The target is a tautomerase cis-CaaD-like domain-containing protein from Actinomycetes.

Target sequence: MPLWTIYHTPNVFSDNEKSELAKSITEVYVTVGLPRFYVVTVFKEIEPSDFYVGGEQTGTAVRIVVDHIARTLPDKAGRERITQYLGRVLAPHLDRAHVHWEFHIDETSEELWMINGLVPPPMNSEAEREWARTNQSSPYPAPV

Starting minibinder sequence: SRERFNEIVERIEAVLERMREIMEERGDADVAIIERFINYVREYRRDPDGDEEDLIDAVSWRVWFMKQRFANDDVEDLIDELMDLLRELEEAA

Folding the sequences together gives this model.
Amino acid sequence: MPLWTIYHTPNVFSDNEKSELAKSITEVYVTVGLPRFYVVTVFKEIEPSDFYVGGEQTGTAVRIVVDHIARTLPDKAGRERITQYLGRVLAPHLDRAHVHWEFHIDETSEELWMINGLVPPPMNSEAEREWARTNQSSPYPAPV
Amino acid sequence: SRERFNEIVERIEAVLERMREIMEERGDADVAIIERFINYVREYRRDPDGDEEDLIDAVSWRVWFMKQRFANDDVEDLIDELMDLLRELEEAA
Repeated sequence: MPLWTIYHTPNVFSDNEKSELAKSITEVYVTVGLPRFYVVTVFKEIEPSDFYVGGEQTGTAVRIVVDHIARTLPDKAGRERITQYLGRVLAPHLDRAHVHWEFHIDETSEELWMINGLVPPPMNSEAEREWARTNQSSPYPAPV
Repeated sequence: SRERFNEIVERIEAVLERMREIMEERGDADVAIIERFINYVREYRRDPDGDEEDLIDAVSWRVWFMKQRFANDDVEDLIDELMDLLRELEEAA
């Protein structure tokens, strides 16, 4: 499950800009077959007195943590390409005058994961495909 | 060169079409993933001003997921061919 945590200073995003960014992030994963509801985007507005870059308050800033839960990134060259791709997805939303923006990708084990009280189905299982089709969690038979 | 790059993109589309045919014939619901990928590549080919780095990045993202999704599948050799073509794209860009 991709979890995107977006820390930002005040007045960086309107509500519409948040919605547009969250949709752009979601489409990255839906195009490759993940259930839409797996993608969670959270915006955390941080007071300027609590947000520092290089030891100073820098006006407008965005810092994003991308957690890829239950998905393993490829080798080093593939990780560099995926990071470039996510950067190109983000740039139309973030690359503006006087905005410092930065992200990184964390990989997290799938073994400690629950959605709506259910253990999520194995990666690439028929149950995962059904959850993607219906865009909701549901009880499923354990694979044999 | 742009000519070499476009030749490689055409080969990528051809491999994807072979994958689509195999998956469609076996009734695989995941054929939709391949069809979206084919459509993306075709749209790139229709755009004379298409950005080569954008294509490489988007192909890399899709091939990465396909390699995981279709591991130990009859189409795995075709995915390996896509990985090779991706490296050729990077060299031609």

All structures and outcomes below are computed predictions, untested by experiment.

## Variant 1: Positions 53, 62 and 90

In the binder, we change glutamate 53 to aspartate, arginine 62 to tyrosine and glutamate 90 to aspartate. Both glutamates form salt bridges with target Arg81, while Arg62 grazes target Val32. In prediction, the variant looks like a wash, and the starting design remains the incumbent, the best so far. Tyr62 rests against Val32, and both aspartates still reach Arg81, suggesting that shorter acids suffice.

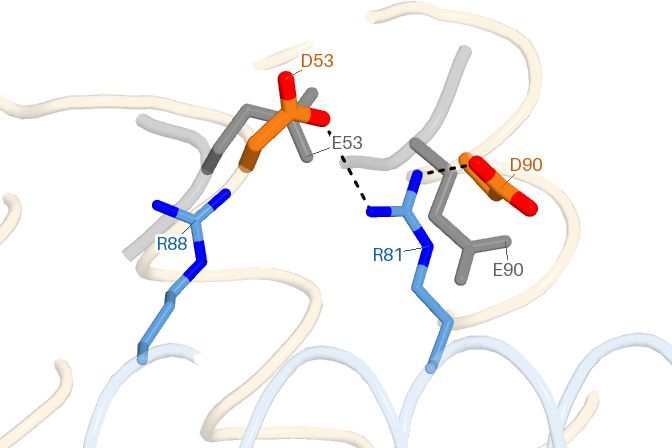
Glutamate 53 to aspartate and glutamate 90 to aspartate near target Arg81 and Arg88, with old side chains gray, new ones orange and target residues blue. Dashes in these pictures mark polar contacts in a single prediction; the text counts only contacts that most of the models share.

## Variant 2: Positions 36, 62 and 69

We change arginine 36 to leucine, arginine 62 to phenylalanine and arginine 69 to glutamine. The first two only skim the target, whereas Arg69 hydrogen-bonds to its Asn124. Following these replacements, predicted binding is far weaker. No reliable pose emerges, so contacts cannot identify the cause.

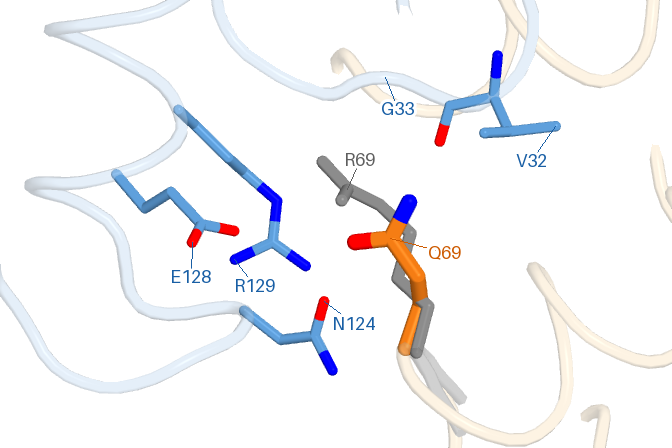
Arginine 69 to glutamine, overlaid on the earlier pose, near target Asn124, Glu128 and Arg129.

## Variant 3: Positions 30, 53 and 68

We change aspartate 30 to asparagine, glutamate 53 to aspartate and glutamine 68 to glutamate. The old residues meet target Arg129, Arg81 and Asn124, respectively. The variant keeps roughly the same predicted affinity and is set aside. Asn30 hydrogen-bonds to Asn124, while Asp53 and Glu68 make only glancing contact. The lost salt bridges at 30 and 53 appear dispensable.

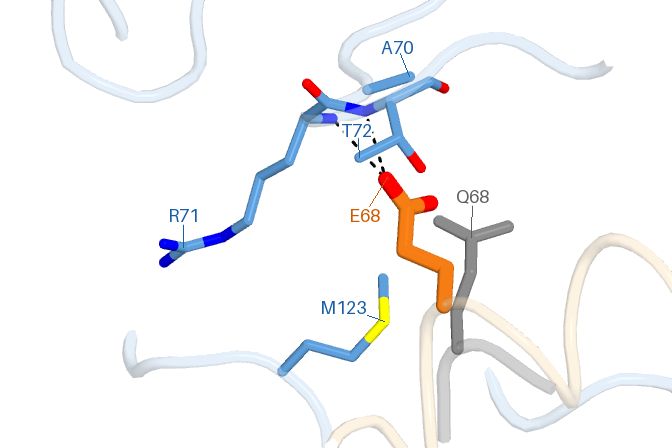
Glutamine 68 to glutamate near target Arg71, Thr72 and Met123.

## Variant 4: Positions 33, 65 and 90

We change isoleucine 33 to asparagine, phenylalanine 65 to tryptophan and glutamate 90 to aspartate. Ile33 brushes target Val32, Phe65 lies against target Val32 and Leu34, and Glu90 pairs with target Arg81. Predicted binding improves, making this the incumbent.

Trp65 keeps the old contacts and adds target Met1, Tyr29 and Met123. Its larger ring probably covers this hydrophobic patch better, though no variant tests it alone. Asn33 stays peripheral and Asp90 keeps its salt bridge.

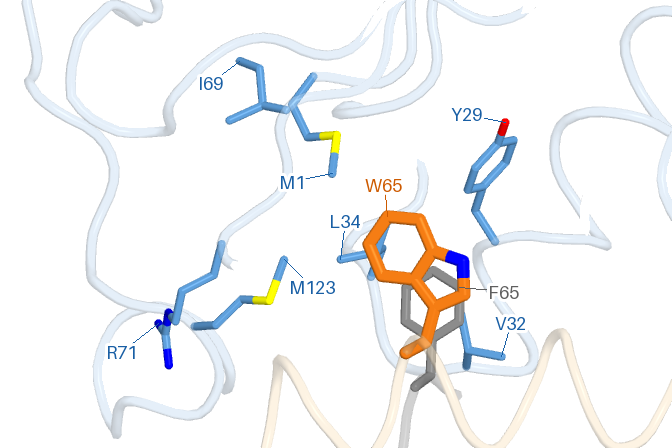
Phenylalanine 65 to tryptophan among target Met1, Tyr29, Val32, Leu34 and Met123.

## Variant 5: Positions 33 and 54

We change asparagine 33 to valine and aspartate 54 to glutamate. Asn33 skims target residues 30 to 33, and Asp54 forms a salt bridge with target Arg88. The model rates this variant tighter, and it becomes the incumbent.

Val33 packs against target Val32, a plausible hydrophobic gain. Glu54 touches Arg88 without a salt bridge, but binder Asp51 now supplies one. Binder Arg36 also gains hydrogen bonds to the target backbone at Val30 and Thr31. Either replacement could be responsible.

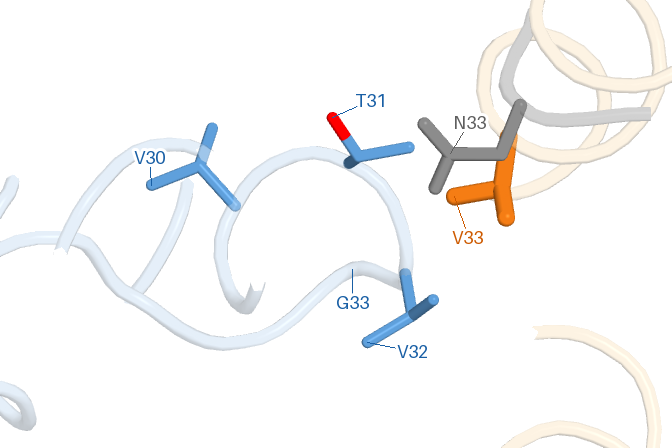
Asparagine 33 to valine beside target Thr31, Val32 and Gly33.

## Variant 6: Positions 28, 60 and 69

We change aspartate 28 to proline, serine 60 to leucine and arginine 69 to histidine. Loop residue Asp28 grazes target Arg129, Ser60 lies against target Arg81, and Arg69 now pairs with target Glu128. Our model suggests that these replacements severely hinder recognition. His69 retains target Asn124 but loses the salt bridge, one possible cause. Leu60 makes more contacts yet may crowd the interface, and Pro28 may strain its loop.

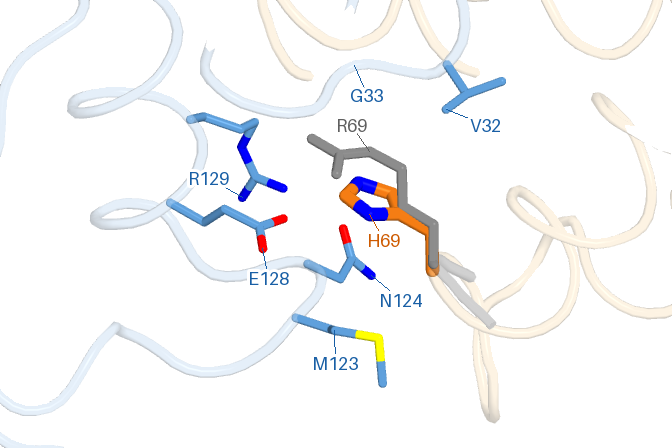
Arginine 69 to histidine near target Asn124 and Glu128.

## Variant 7: Positions 61 and 65

We change tryptophan 61 to phenylalanine and tryptophan 65 to phenylalanine. Trp61, on the binder's third helix, hydrogen-bonds to the backbone of target Val28 and nestles against target Tyr29, His68, Ile82, Tyr85 and Leu86. Trp65 covers the neighboring patch. In prediction, this looks like a step backward.

Phe61 has no ring NH to donate that hydrogen bond, and it loses His68 and Leu86. Phe65 loses target Met123. Both sites probably suit the larger ring.

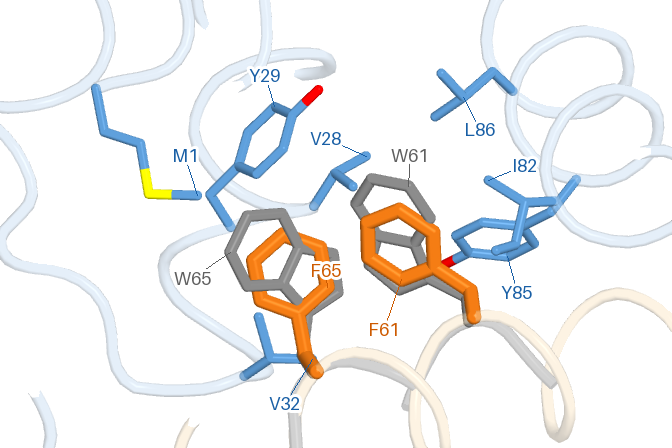
Tryptophan 61 to phenylalanine and tryptophan 65 to phenylalanine near target Val28, Tyr29, Val32 and Tyr85.

## Variant 8: Positions 54, 57 and 71

We change glutamate 54 to arginine, aspartate 57 to arginine and alanine 71 to histidine. Glu54 touches target Arg88, Asp57 bridges target Arg81 and Arg88, and Ala71 has no lasting contact. Following these replacements, the binder is expected to bind much more weakly. It finds no dependable pose, plausibly because the new positive charges repel the target's arginines.

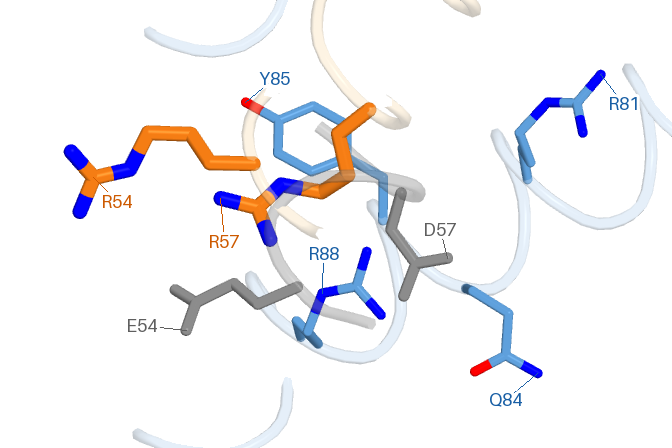
Aspartate 57 to arginine and glutamate 54 to arginine near target Arg81 and Arg88.

## Variant 9: Positions 28, 61 and 69

We change aspartate 28 to tyrosine, tryptophan 61 to phenylalanine and arginine 69 to tyrosine. Asp28 is peripheral, Trp61 bonds to target Val28, and Arg69 pairs with target Glu128. The variant loses much of its predicted affinity. Tyr28 makes no stable contact. Tyr69 spreads across target Val32, Leu34 and Met123, but this apparently cannot repay the missing salt bridge and Trp61 hydrogen bond.

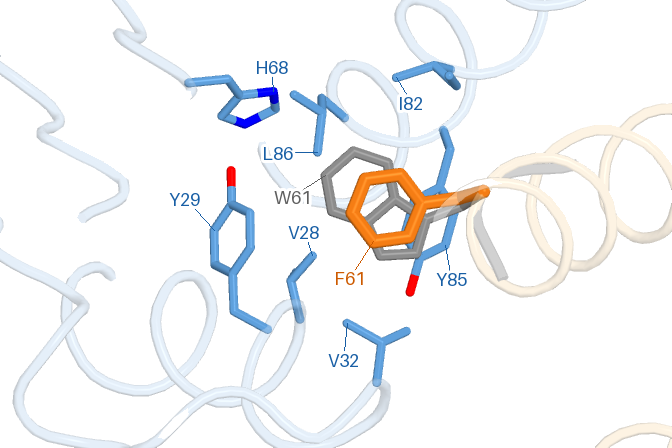
Tryptophan 61 to phenylalanine among target Val28, Tyr29, Ile82 and Tyr85.

## Variant 10: Positions 28 and 57

We change aspartate 28 to glutamate and aspartate 57 to asparagine. Asp28 skims target Arg129, while Asp57 pairs with target Arg81 and Arg88. Predicted binding is essentially unchanged, and the incumbent stays. Glu28 has no lasting contact. Asn57 loses both salt bridges but hydrogen-bonds to Arg81 and still touches target Gln84 and Tyr85, so a neutral polar residue of similar size seems adequate.

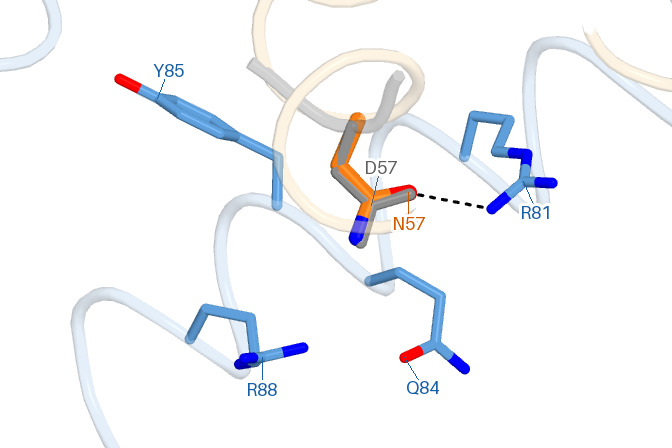
Aspartate 57 to asparagine near target Arg81, Gln84, Tyr85 and Arg88.

## Variant 11: Positions 33, 51 and 68

We change valine 33 to isoleucine, aspartate 51 to serine and glutamine 68 to phenylalanine. Val33 touches target Val32, Asp51 pairs with target Arg88, and Gln68 hydrogen-bonds to the backbone of target Arg71. The model rates this variant looser than the incumbent. Ile33 moves to target Gly33, Ser51 loses contact, and Phe68 trades its Arg71 hydrogen bonds for packing and a backbone bond to target Asn124. Any of these could contribute.

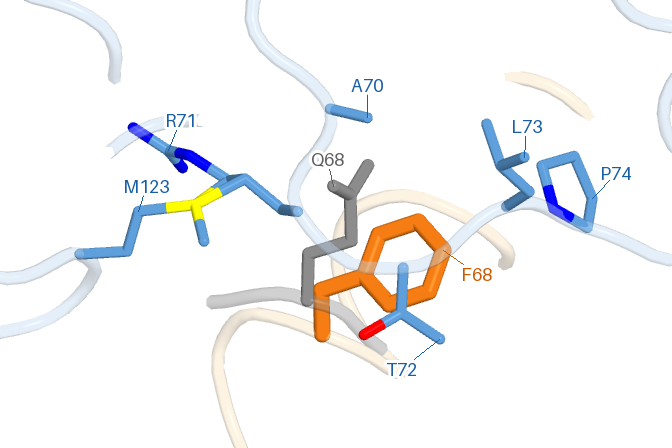
Glutamine 68 to phenylalanine near target Arg71 and Thr72.

## Variant 12: Positions 50 and 54

We change glycine 50 to alanine and glutamate 54 to aspartate. Gly50 sits in a loop without steady target contact, and Glu54 rests on target Arg88. Our model suggests that the pair hinders recognition. Asp54 regains its salt bridge, so the local contacts do not explain the loss. The loop may need glycine's flexibility, or the helix may prefer glutamate.

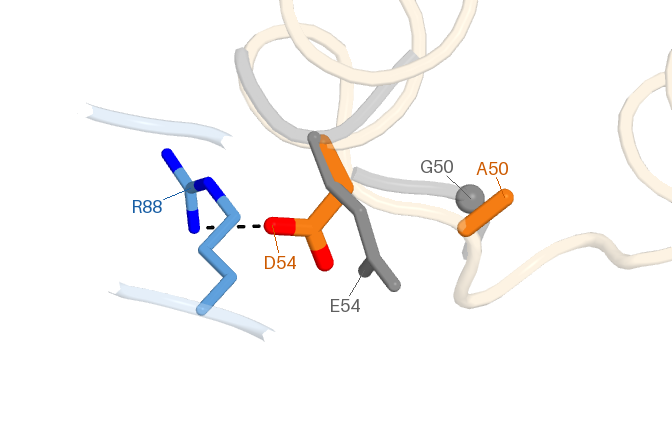
Glutamate 54 to aspartate and glycine 50 to alanine, with target Arg88.

## Variant 13: Positions 36 and 68

We change arginine 36 to glutamine and glutamine 68 to isoleucine. Both old side chains hydrogen-bond to the target backbone, Arg36 at Val30 and Thr31, and Gln68 at Arg71. The predicted result looks like a draw, so the incumbent stands. Gln36 only brushes Thr31, Ile68 lies against target Met123, and binder Asp51 loses its salt bridge. These polar links evidently contribute little.

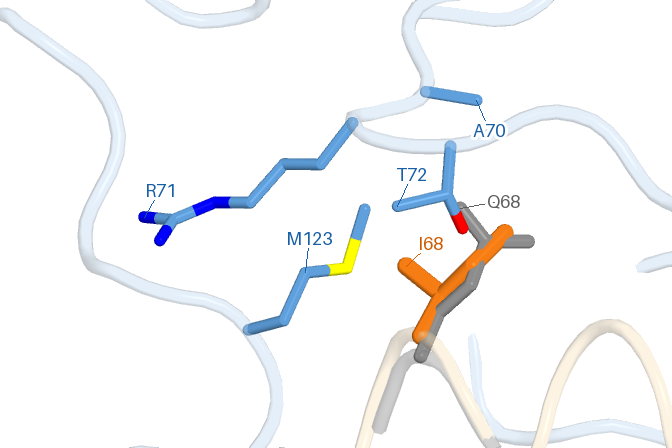
Glutamine 68 to isoleucine near target Arg71 and Met123.

## Variant 14: Positions 28, 30 and 57

We change aspartate 28 to glutamate, aspartate 30 to tyrosine and aspartate 57 to tryptophan. Asp28 grazes target Arg129, Asp30 pairs with it, and Asp57 bridges target Arg81 and Arg88. Following these replacements, modelled binding is far weaker.

The pose shifts. Tyr30 meets target Asn124, and Trp57 enters the Val28, Tyr29 and Ile82 pocket that holds binder Trp61 in the incumbent. Since asparagine is tolerated at 57, bulk is a likelier problem than lost charge.

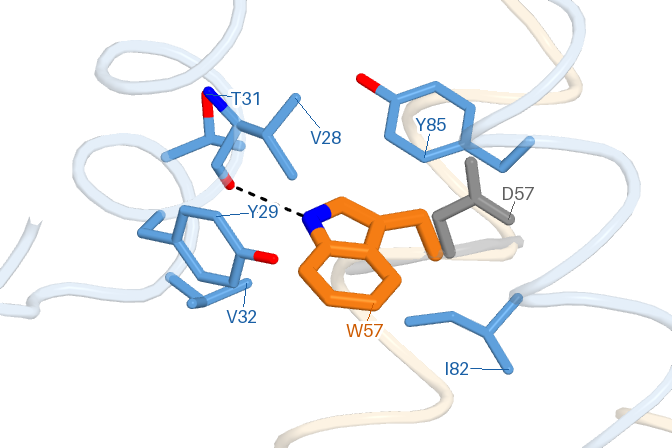
Aspartate 57 to tryptophan, with the old binder overlaid on the new pose, near target Val28, Tyr29, Ile82 and Tyr85.

## Variant 15: Positions 29, 58 and 60

We change alanine 29 to glutamate, alanine 58 to glutamate and serine 60 to alanine. The old residues graze target Arg129, touch target Tyr85 and touch target Arg81, respectively. The variant gains predicted affinity and becomes the incumbent.

Glu58 and Ala60 keep the same partners, and Glu29 has none, so contacts explain little. Alanine may stabilize the helix, and added negative charge may complement the target's arginines.

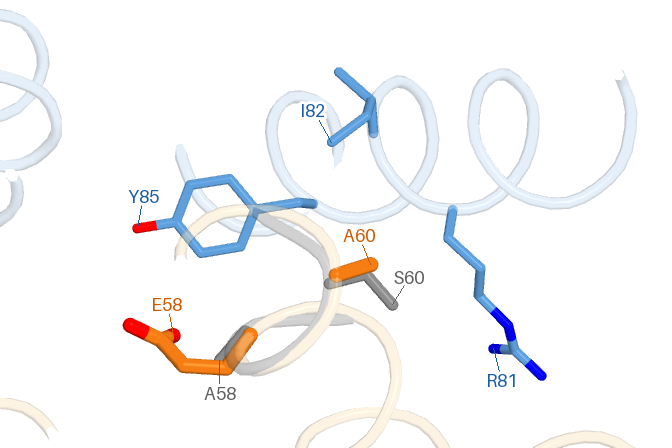
Serine 60 to alanine and alanine 58 to glutamate near target Arg81, Ile82 and Tyr85.

## Variant 16: Positions 54, 64 and 87

We change glutamate 54 to aspartate, tryptophan 64 to threonine and arginine 87 to asparagine. Glu54 touches target Arg88, Trp64 covers target His68, Pro74 and Ile82, and Arg87 has no stable contact. Predicted binding deteriorates sharply. Thr64 reaches only Ile82. A new Asp54 salt bridge and a hydrogen bond from Asn87 to target Arg81 apparently cannot offset the lost aromatic surface.

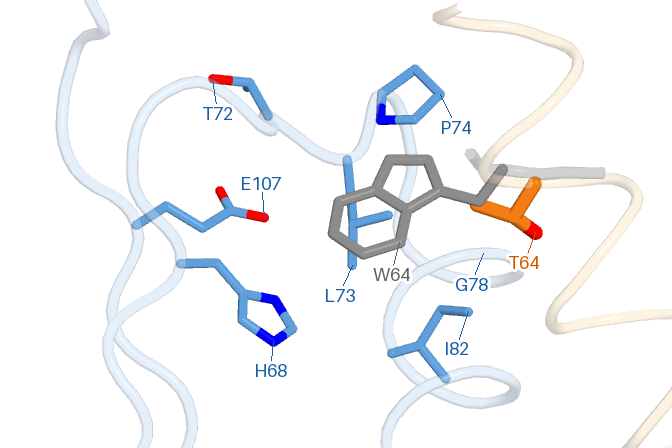
Tryptophan 64 to threonine near target His68, Pro74 and Ile82.

## Variant 17: Positions 32, 56 and 61

We change alanine 32 to lysine, isoleucine 56 to alanine and tryptophan 61 to phenylalanine. Ala32 has no lasting contact, Ile56 lies against target Arg81, and Trp61 fills the pocket at target Val28. The model rates this variant much looser. Lys32 finds no partner, Ala56 offers Arg81 less surface, and Phe61 again lacks the hydrogen bond, a likely contributor.

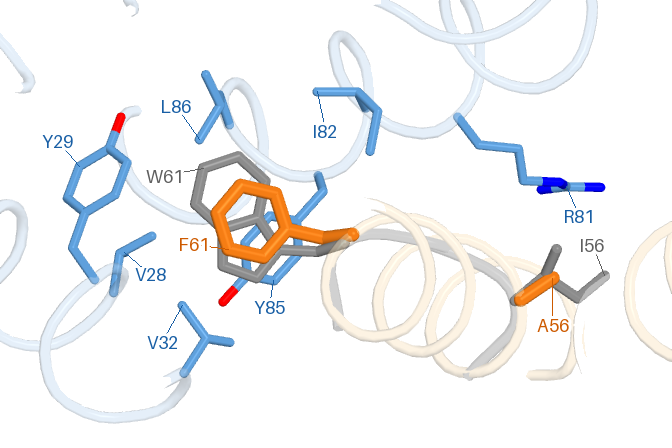
Tryptophan 61 to phenylalanine and isoleucine 56 to alanine near target Val28, Arg81 and Tyr85.

## Variant 18: Positions 61, 62 and 73

We change tryptophan 61 to phenylalanine, arginine 62 to histidine and aspartate 73 to threonine. Trp61 bonds to target Val28, Arg62 touches target Val32, and Asp73 skims target Asn124. Our model suggests that recognition suffers greatly. His62 keeps Val32 and Thr73 gives up only a marginal contact, pointing to position 61. Every variant with Phe61 loses ground, although none isolates it.

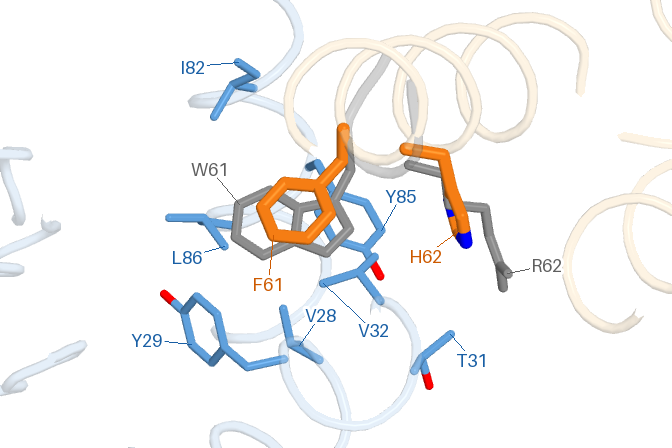
Tryptophan 61 to phenylalanine and arginine 62 to histidine near target Val28, Val32 and Tyr85.

## What the target wants

Variant 15 is the best overall, with a confidently modelled interface and far better predicted binding than the start. It carries Glu29, Val33, Glu54, Glu58, Ala60, Trp65 and Asp90.

Final sequence: SRERFNEIVERIEAVLERMREIMEERGDEDVAVIERFINYVREYRRDPDGDEEELIDEVAWRVWWMKQRFANDDVEDLIDELMDLLRELDEAA

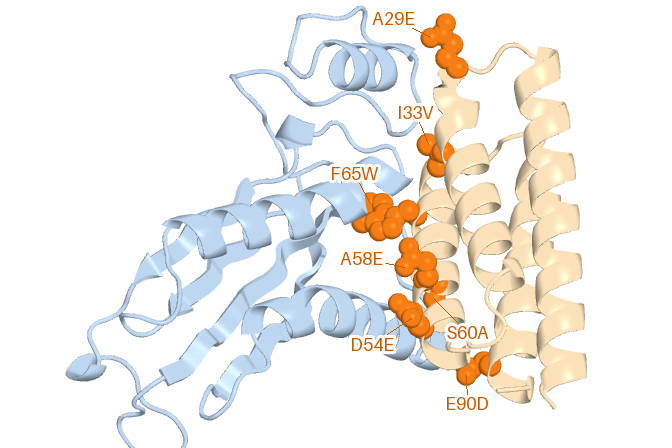
The final complex, with the target pale blue, the binder pale orange and side chains that differ from the start as orange spheres.

The predictions favor three tryptophans on the binder's third helix. Trp61 bonds to the backbone of target Val28, Trp64 covers target Pro74 and Ile82, and Trp65 spans the patch from target Tyr29 to Met123. They also favor binder Arg69 opposite target Glu128, valine at 33 against target Val32, and a small residue at 60.

Facing target Arg81 and Arg88, the predictions favor an acidic surface, with glutamate at 54 and a compact acid or amide at 57. Individual salt bridges often appear expendable, as do the hydrogen bonds from binder positions 36 and 68. Since replacements always come in groups, these assignments are inferences. They advise against shrinking the tryptophans, replacing Arg69, adding bulk at 57 or 60, and placing positive charge opposite Arg81 and Arg88.